Questions and answers on a nanobody against a bacterial DUF3024 protein

The target is a DUF3024 domain-containing protein from Bacteria, with this sequence: MPPDVRDQVKLVCKVVGNRVTLSECRPYYNDPSSWSEMPIAQFEYSASAKVWSLYAYDRNDKRKSYSKGPLEQLIQEVDKDATGIFWG
The binder is a nanobody, and its starting sequence is: QVQLQESGGGLVQPGGSLRLSCAASGSLDGHLIVGWYRQVPGKERELVATILSLGRTSFADSARGRFTISRGNAKNTVYLQMNNLKPEDTAVYYCWSIRLSDGIEQTWGQGTQVTVSS

The predicted pose of the binder on its target:
Amino acid sequence: MPPDVRDQVKLVCKVVGNRVTLSECRPYYNDPSSWSEMPIAQFEYSASAKVWSLYAYDRNDKRKSYSKGPLEQLIQEVDKDATGIFWG
Amino acid sequence: QVQLQESGGGLVQPGGSLRLSCAASGSLDGHLIVGWYRQVPGKERELVATILSLGRTSFADSARGRFTISRGNAKNTVYLQMNNLKPEDTAVYYCWSIRLSDGIEQTWGQGTQVTVSS
Repeated sequence: MPPDVRDQVKLVCKVVGNRVTLSECRPYYNDPSSWSEMPIAQFEYSASAKVWSLYAYDRNDKRKSYSKGPLEQLIQEVDKDATGIFWG
Repeated sequence: QVQLQESGGGLVQPGGSLRLSCAASGSLDGHLIVGWYRQVPGKERELVATILSLGRTSFADSARGRFTISRGNAKNTVYLQMNNLKPEDTAVYYCWSIRLSDGIEQTWGQGTQVTVSS
């Protein structure tokens, strides 16, 4: 992607219950005052199991189980993006 | 509970610069995202800039090209460098974060006033 297109992306987080969804928001090409929201990653905490789960999204925005484990490891998996599924 | 403390606000002339700091009472290692919002009286808070735990950043259109966001070497402080300030940048600036631990903790700082006036 060209750097100037990438620089127009906002990263937002939405918290619902025990889930945090990290999303990219982009202005619509035809209407820059409107923003699309594309989910990138979701972190979910299971209080009963005391474990974090990391989900990714496929190209159709379907949530896919990606990894479970210690939180710091999951955050690093999103940043490293070894498979290319989070940042392309 | 982690607390966020903003500093660095003040009065500055148009075209000037300010550096805001957001200091956490503990480590930011568990924070997924840290960011800055601003609020003009009578309006909703608006996002200005964010930084993810390992350095990926984003900016609102009004800030892009003029502001930068970074983490300090100790990773307990996040900075907002604001250059080429304009009167429309006048607002209370709030540090904000989401920390992940045995749950999700959303935290706001107390705010710091930035006034851009000739």
Every structure and every effect described here is computed; no binding has been measured. Residues are numbered sequentially along each chain, and "the parent sequence" always means the best design so far.

Verdict on R56I? Detrimental, by prediction, and the parent sequence stays as it is. R56 sits in CDR2 of the binder, where its long side chain lies against L11 and W87 of the target. The model of the mutant is too uncertain to show what I56 touches instead. A likely reason for the loss is that isoleucine is shorter and carries no charge, so it gives up both the reach and the positive charge of arginine.

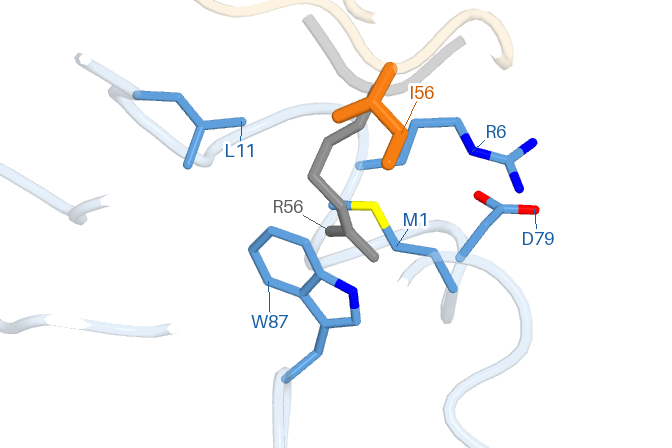
Close-up of R56I, with the old side chain in gray, the new one in orange and the target's residues, among them L11, D79 and W87, in blue. In every panel, a dashed line is a polar contact in that particular model; the discussion ignores those that don't recur across predictions.

Is the L100M/D102M variant going to bind the target worse? Yes, worse, according to the prediction, so neither edit is kept. Both residues sit in CDR3. In the parent sequence L100 is buried among V20, F43, W52 and L71 of the target, while D102 rests against the target's Y45. The mutant's pose can't be trusted in detail, so its new contacts remain unknown. Because the two edits come together, this mutant can't say which one does the harm. One possibility is that methionine, being more flexible than leucine, fills the greasy pocket less well.

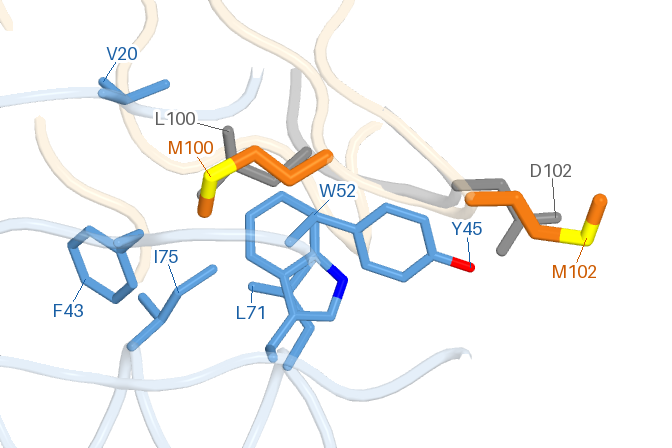
Close-up of L100M/D102M, with target residues including V20, F43, Y45, W52 and L71.

Predict the direction in which I104L shifts affinity for the target. Downward; affinity likely drops, and by a large margin. The parent sequence keeps I104, a CDR3 residue that touches V15, N18, R19, V20 and W52 of the target. No dependable set of contacts is available for L104. Leucine is about as large and as greasy as isoleucine, so a loss of hydrophobicity can't be the explanation. The different branching of the side chain may matter in such a crowded spot.

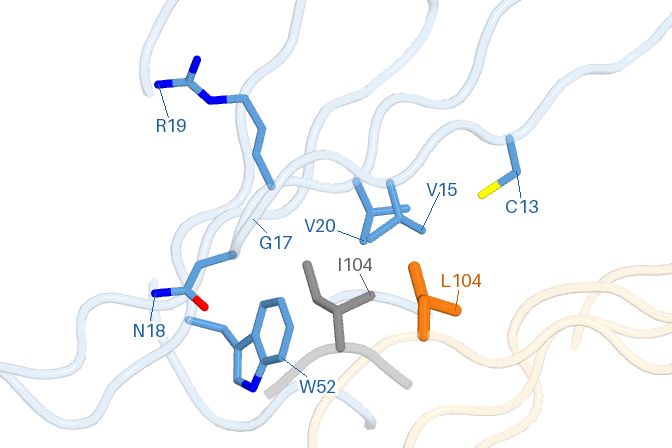
Close-up of I104L, with target residues including V15, N18, R19, V20 and W52.

How would F59Y change the interaction with the target? It likely wouldn't change it, and the parent sequence stays. F59, in CDR2, makes only marginal contact with V9 and K10 of the target, and so does Y59. Elsewhere, the model loses the binder's R56 contact with L11 and its I98 contact with V15, yet the predicted ranking hardly moves. Tyrosine is phenylalanine plus a hydroxyl group, and at a side chain this lightly engaged, that addition probably has little to act on.

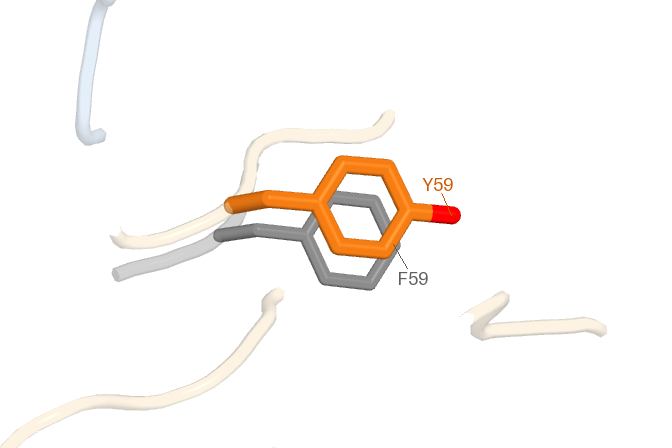
Close-up of F59Y; no target residue is close enough to be drawn.

Any binding penalty from R56E? Yes, a large penalty is predicted, and R56 remains in the parent sequence. This is the same CDR2 position that lies against L11 and W87 of the target. The mutant's own contacts can't be read with confidence. The edit swaps a positive charge for a negative one, and the target has an acidic residue, D79, nearby. Repulsion between the two acids is a plausible reason for the size of the drop.

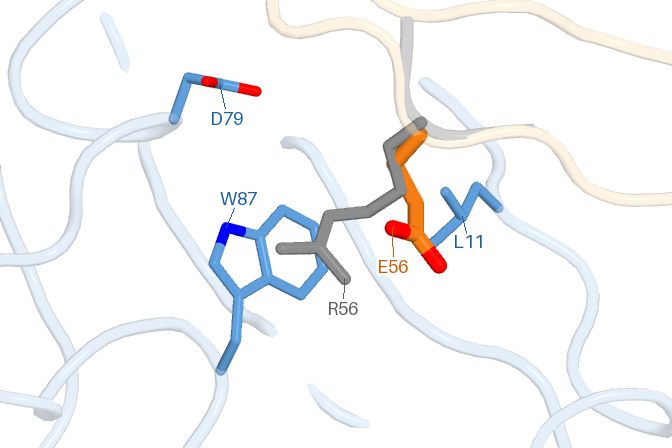
Close-up of R56E, laid onto the earlier design's pose, with L11, D79 and W87 of the target.

Verdict on W96I? Detrimental, as predicted, so the tryptophan stays. W96 belongs to CDR3, and in the parent sequence it only grazes the target's C13. What I96 does is not clear from the model. So light a contact doesn't readily explain the loss. Isoleucine is smaller and not aromatic, and the tryptophan may do more to support its own loop than to grip the target, but that is a guess.

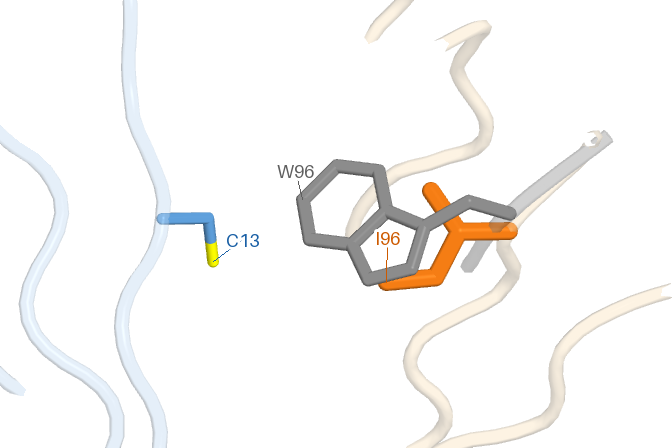
Close-up of W96I, with C13 of the target.

Is the I104G variant going to bind the target worse? Yes, much worse, the prediction says, and I104 is retained. This is the CDR3 residue surrounded by V15, N18, R19, V20 and W52 of the target. Glycine has no side chain to offer any of them, and the model of the mutant gives no trustworthy replacement contacts. The likely reason is simple: a well-filled greasy site becomes an empty one.

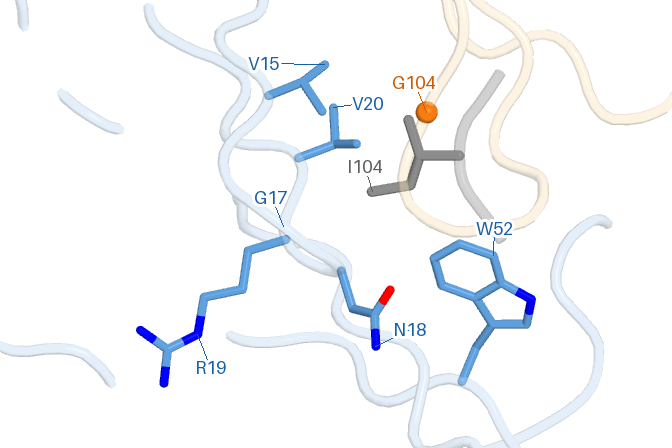
Close-up of I104G, with target residues including V15, N18, R19, V20 and W52.

Predict the direction in which S101R shifts affinity for the target. Neither direction; affinity likely unchanged, and the parent sequence keeps its serine. S101, in CDR3, holds the target's W52 through a hydrogen bond made by the binder's backbone. R101 makes the same bond. Since the side chain isn't what forms it, swapping a small side chain for a long, charged one can plausibly leave it intact.

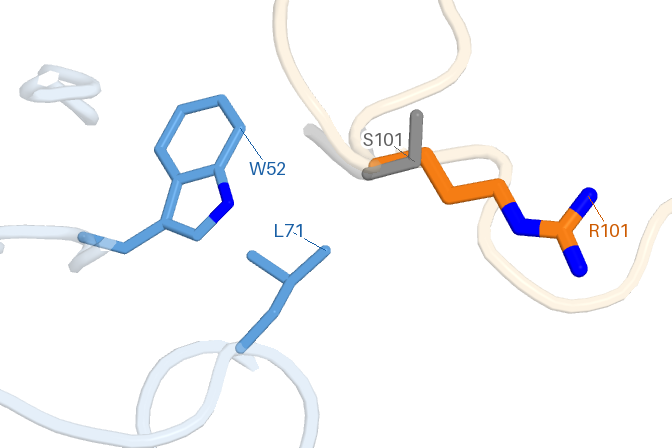
Close-up of S101R, with W52 and L71 of the target.

How would S58Y/S101E change the interaction with the target? It would weaken it, by prediction, and both edits are dropped. S58, in CDR2, touches K10 and L11 of the target, and its side chain hydrogen-bonds to the backbone of L11. S101, in CDR3, contributes its backbone bond to W52. Neither new residue can be placed reliably. The edits aren't separated here, so the blame can't be assigned, though tyrosine is far bulkier than serine and may be hard to fit where S58 sits against the target.

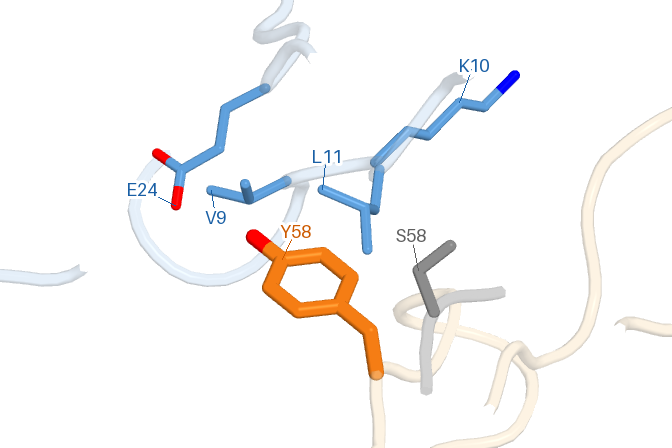
Close-up of S58Y, with V9, K10, L11 and E24 of the target.

Any binding penalty from S53T? None, and no bonus either, as far as the prediction can tell; the parent sequence is unchanged. S53 is a CDR2 residue that only brushes the target's I75. T53 makes fuller contact with I75, thanks to its extra methyl group. That added contact doesn't show up as a predicted gain, perhaps because threonine still brings a polar hydroxyl to a greasy neighbor.

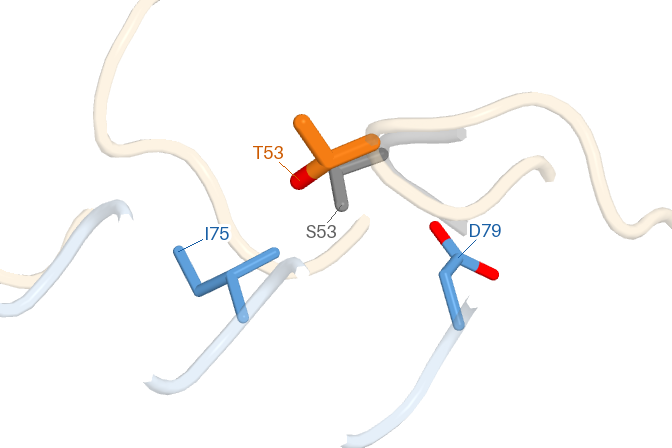
Close-up of S53T, with I75 and D79 of the target.

Verdict on S101Y/I104V? Detrimental, the prediction suggests, so neither edit is taken up. Y101 keeps the backbone hydrogen bond to the target's W52. V104 still meets V15, N18 and V20 but loses R19 and W52. Other contacts shift too: the binder's L54 gains a backbone bond to D79 and I98 reaches C13, while L52 loses L22, R56 loses L11 and S58 loses K10. Valine is one carbon smaller than isoleucine, which fits the lost contacts at 104, but the pair was modelled together and the tyrosine may share in the effect.

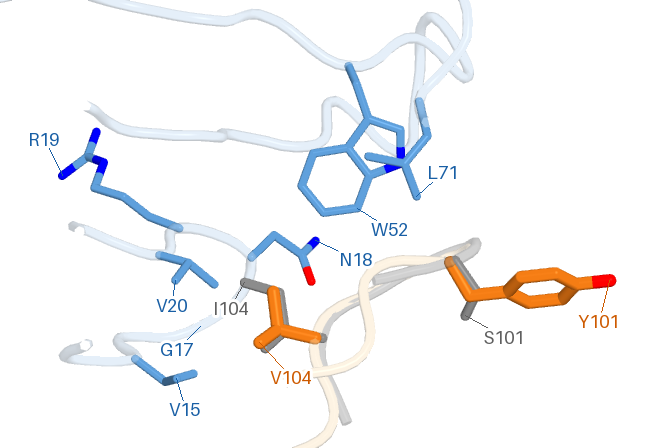
Close-up of S101Y/I104V, with target residues including V15, N18, R19, V20 and W52.

Is the D102L variant going to bind the target worse? Yes, worse, on the prediction, and D102 stays. This edit stands alone, so the loss belongs to position 102. D102, in CDR3, lies against the target's Y45, and L102 hardly reaches it. The binder's L54 gains a backbone bond to D79 and I98 gains C13, but L52 loses L22 and R56 loses L11. Leucine has neither the charge nor the polarity of aspartate, and that may suit the surroundings of Y45 less well.

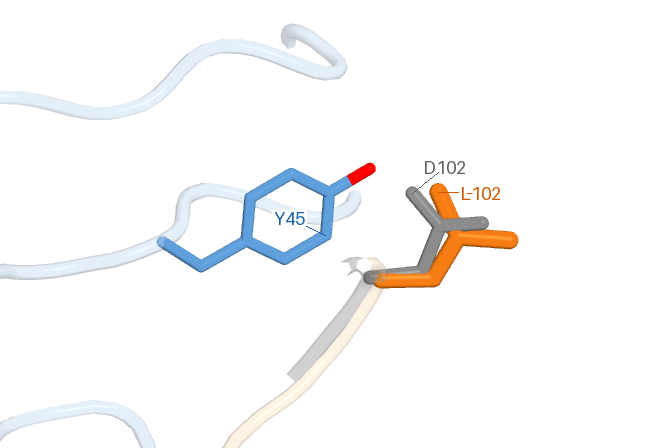
Close-up of D102L, with Y45 of the target.

Predict the direction in which L52N shifts affinity for the target. Downward; affinity likely drops, and steeply, so the leucine is kept. L52 sits in CDR2, among L11, L22 and W87 of the target. The contacts of N52 can't be stated with any confidence. Asparagine is close to leucine in size but polar, and putting a polar amide among greasy residues is a probable cause of the loss.

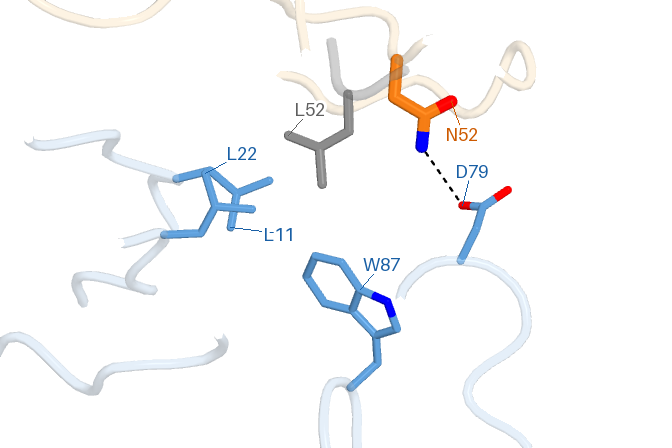
Close-up of L52N, with L11, L22, D79 and W87 of the target.

How would L32F/S58G change the interaction with the target? It would strengthen it, by a large predicted margin, and both edits are carried forward in a new parent sequence. In CDR1, L32 lies against V20 and F43 of the target, while F32 contacts C13, F43 and I75. In CDR2, S58 gives up its contact with K10 and its hydrogen bond to the backbone of L11, and G58 makes only faint contact with Q8, V9 and L11. Next to it, the backbone of F59 now hydrogen-bonds with the backbones of V9 and K10. The binder's L47 also gains V12, while L52 loses L11. The larger aromatic ring and the freed backbone could each contribute, but this mutant alone can't divide the credit.

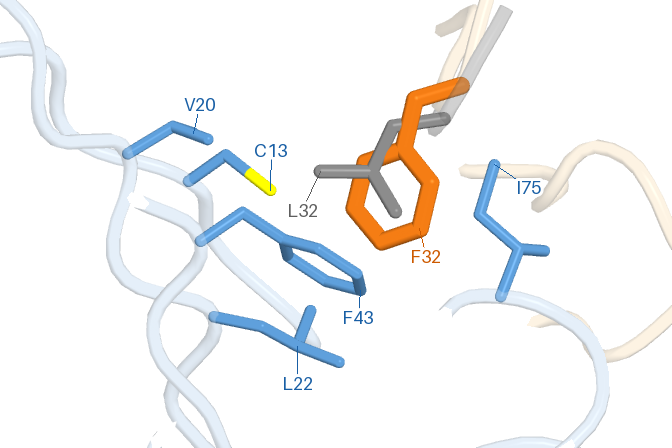
Close-up of L32F, with C13, V20, L22, F43 and I75 of the target.

Any binding penalty from F32I/F59D? Yes, a large one is predicted, and the parent sequence keeps both phenylalanines. I32 holds on to F43 of the target but loses C13 and I75. D59 keeps the backbone bonding with V9 and loses that with K10. The binder's R64 also loses its hydrogen bond to the backbone of Q8, though L52 regains L11. Isoleucine is smaller than phenylalanine, and aspartate puts a charge where there was a greasy ring; which matters more can't be told from the pair.

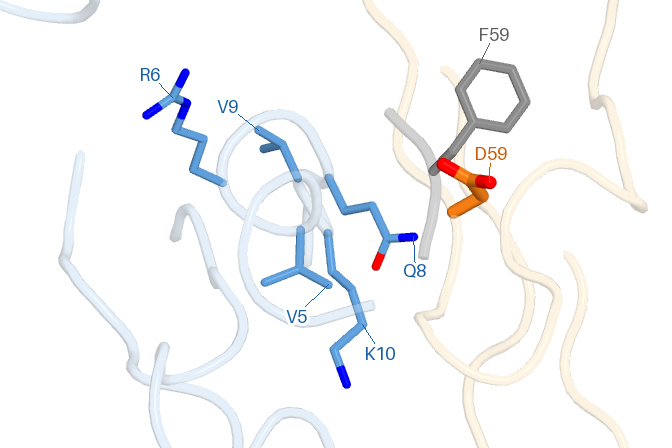
Close-up of F59D, with V5, R6, Q8, V9 and K10 of the target.

Verdict on I33A/R56L? Detrimental, again as a prediction, and neither edit is kept. A33, in CDR1, still touches the target's C13, as I33 does. At 56 the change is greater. In this parent sequence R56 is modelled with a salt bridge to D79, a hydrogen bond to that residue's backbone and contact with W87, whereas L56 only skims R6. F32 gains V20 and L52 gains L11, while L47 loses K10, L54 loses Q76 and F59 loses its backbone bond with V9. Leucine can't form a salt bridge, a likely part of the loss, although the smaller alanine may add to it.

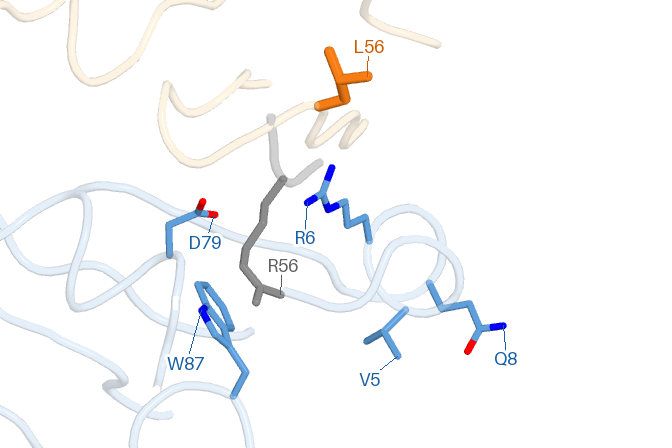
Close-up of R56L, with V5, R6, Q8, D79 and W87 of the target.

Is the S53V variant going to bind the target worse? No, better, by the prediction, and V53 joins F32 and G58 in the parent sequence. S53, in CDR2, has only slight contact with the target's I75, and V53 rests properly against it. Two greasy side chains meeting is a reasonable explanation. T53 also reached I75 without a predicted gain, but it carries a hydroxyl group and was tried in an earlier parent sequence, so the comparison is suggestive only.

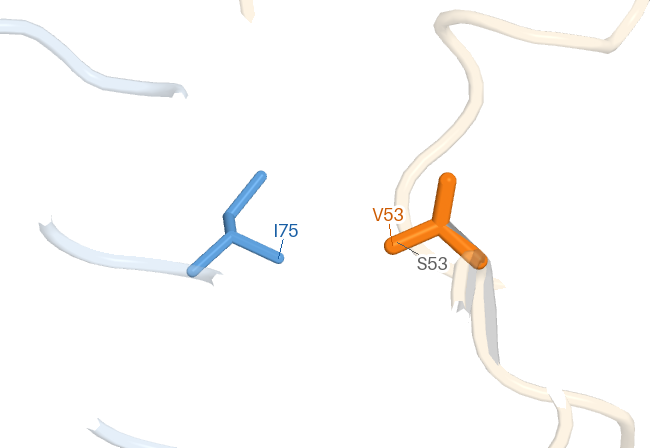
Close-up of S53V, with I75 of the target.

Predict the direction in which G58S shifts affinity for the target. Downward; affinity likely drops, so G58 stays. The edit restores the starting residue at this CDR2 position. S58 recovers its contacts with K10 and L11 and its hydrogen bond to the backbone of L11, yet the predicted result is worse. What disappears is the backbone bonding between the neighboring F59 and the target's V9. Glycine, with no side chain, may leave more room for that pairing, and here this seems worth more than the serine's own contacts.

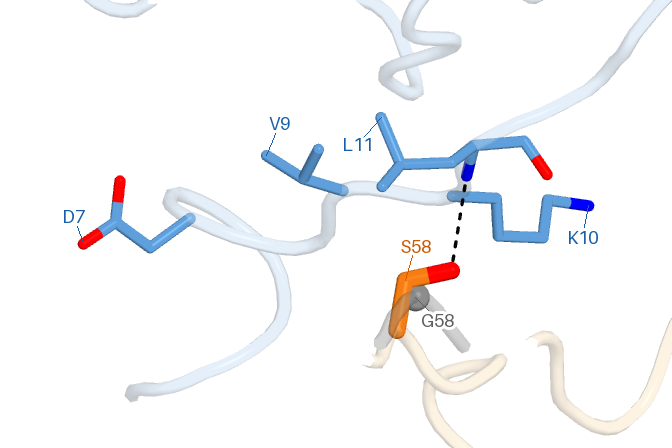
Close-up of G58S, with D7, V9, K10 and L11 of the target.

How would G58L change the interaction with the target? It would weaken it, and the predicted loss is large; the parent sequence keeps G58. G58 lightly touches V9 and L11, whereas L58 lies against W87, and the whole binder settles in a shifted pose. L47 gains L11 and R56 gains contact with D79 and a hydrogen bond to its backbone, but F32 and I33 both lose C13, and L47 loses K10. A bulky side chain probably doesn't fit here without pushing the binder out of place.

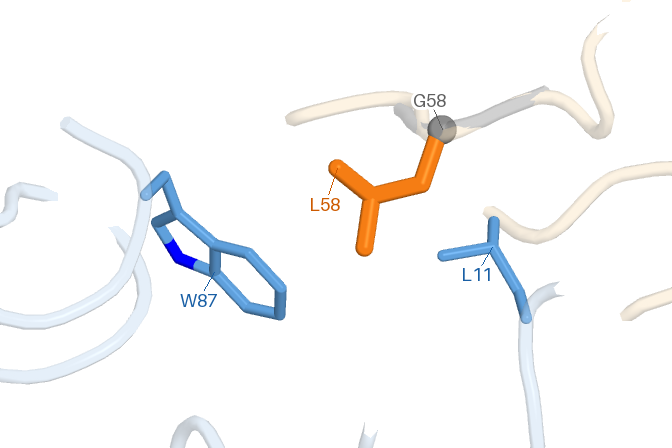
Close-up of G58L, with the old binder laid onto the new pose and L11 and W87 of the target.

Which design is the best overall? It is the parent sequence as it now stands, carrying L32F, S53V and S58G, and it is predicted to bind far better than the start. Its modelled interface deserves moderate confidence. The full sequence is: QVQLQESGGGLVQPGGSLRLSCAASGSLDGHFIVGWYRQVPGKERELVATILVLGRTGFADSARGRFTISRGNAKNTVYLQMNNLKPEDTAVYYCWSIRLSDGIEQTWGQGTQVTVSS

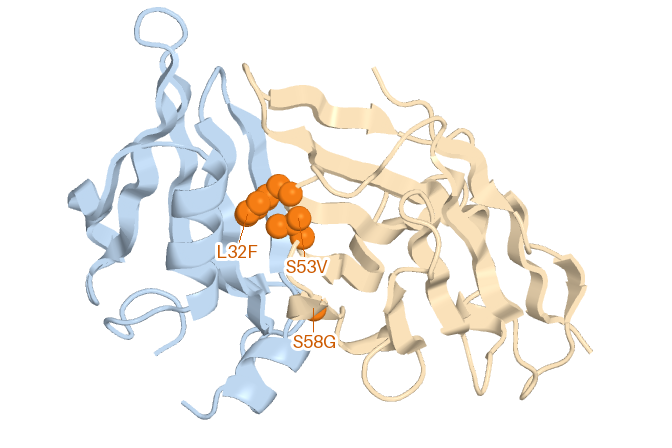
The whole final complex, with the target in pale blue, the binder in pale orange and the side chains that differ from the start as orange spheres.

So what does this target want from a binder? Mostly, the predictions favor greasy side chains that fit closely. Position 104 calls for isoleucine: leucine and glycine are both predicted to cost a great deal, and valine, tried only alongside S101Y, also does worse. Position 52 calls for a greasy residue such as leucine beside L11, L22 and W87, and a polar asparagine is best avoided. L100 fills a similar greasy pocket, but it was tested only together with D102M, so its need for leucine is less certain.

Around the target's I75, valine at 53 is favored over serine. Phenylalanine at 32 looks suitable too, though it was never tested apart from other edits. Position 58 is clearer: glycine is predicted to beat serine, and bulky leucine does badly. The neighboring F59 tolerates tyrosine, while aspartate there is suspect, though it was tried only with F32I.

Charge and polarity matter in a few places. Arginine is favored at 56, near D79, over isoleucine, leucine and above all glutamate, with the leucine result shared with I33A. Aspartate is favored at 102, beside Y45, over leucine. At 101 the backbone does the work, so the side chain appears freer to vary: arginine is neutral, while tyrosine and glutamate were tried only in losing pairs. W96 is better left alone, even though its contacts don't fully show why.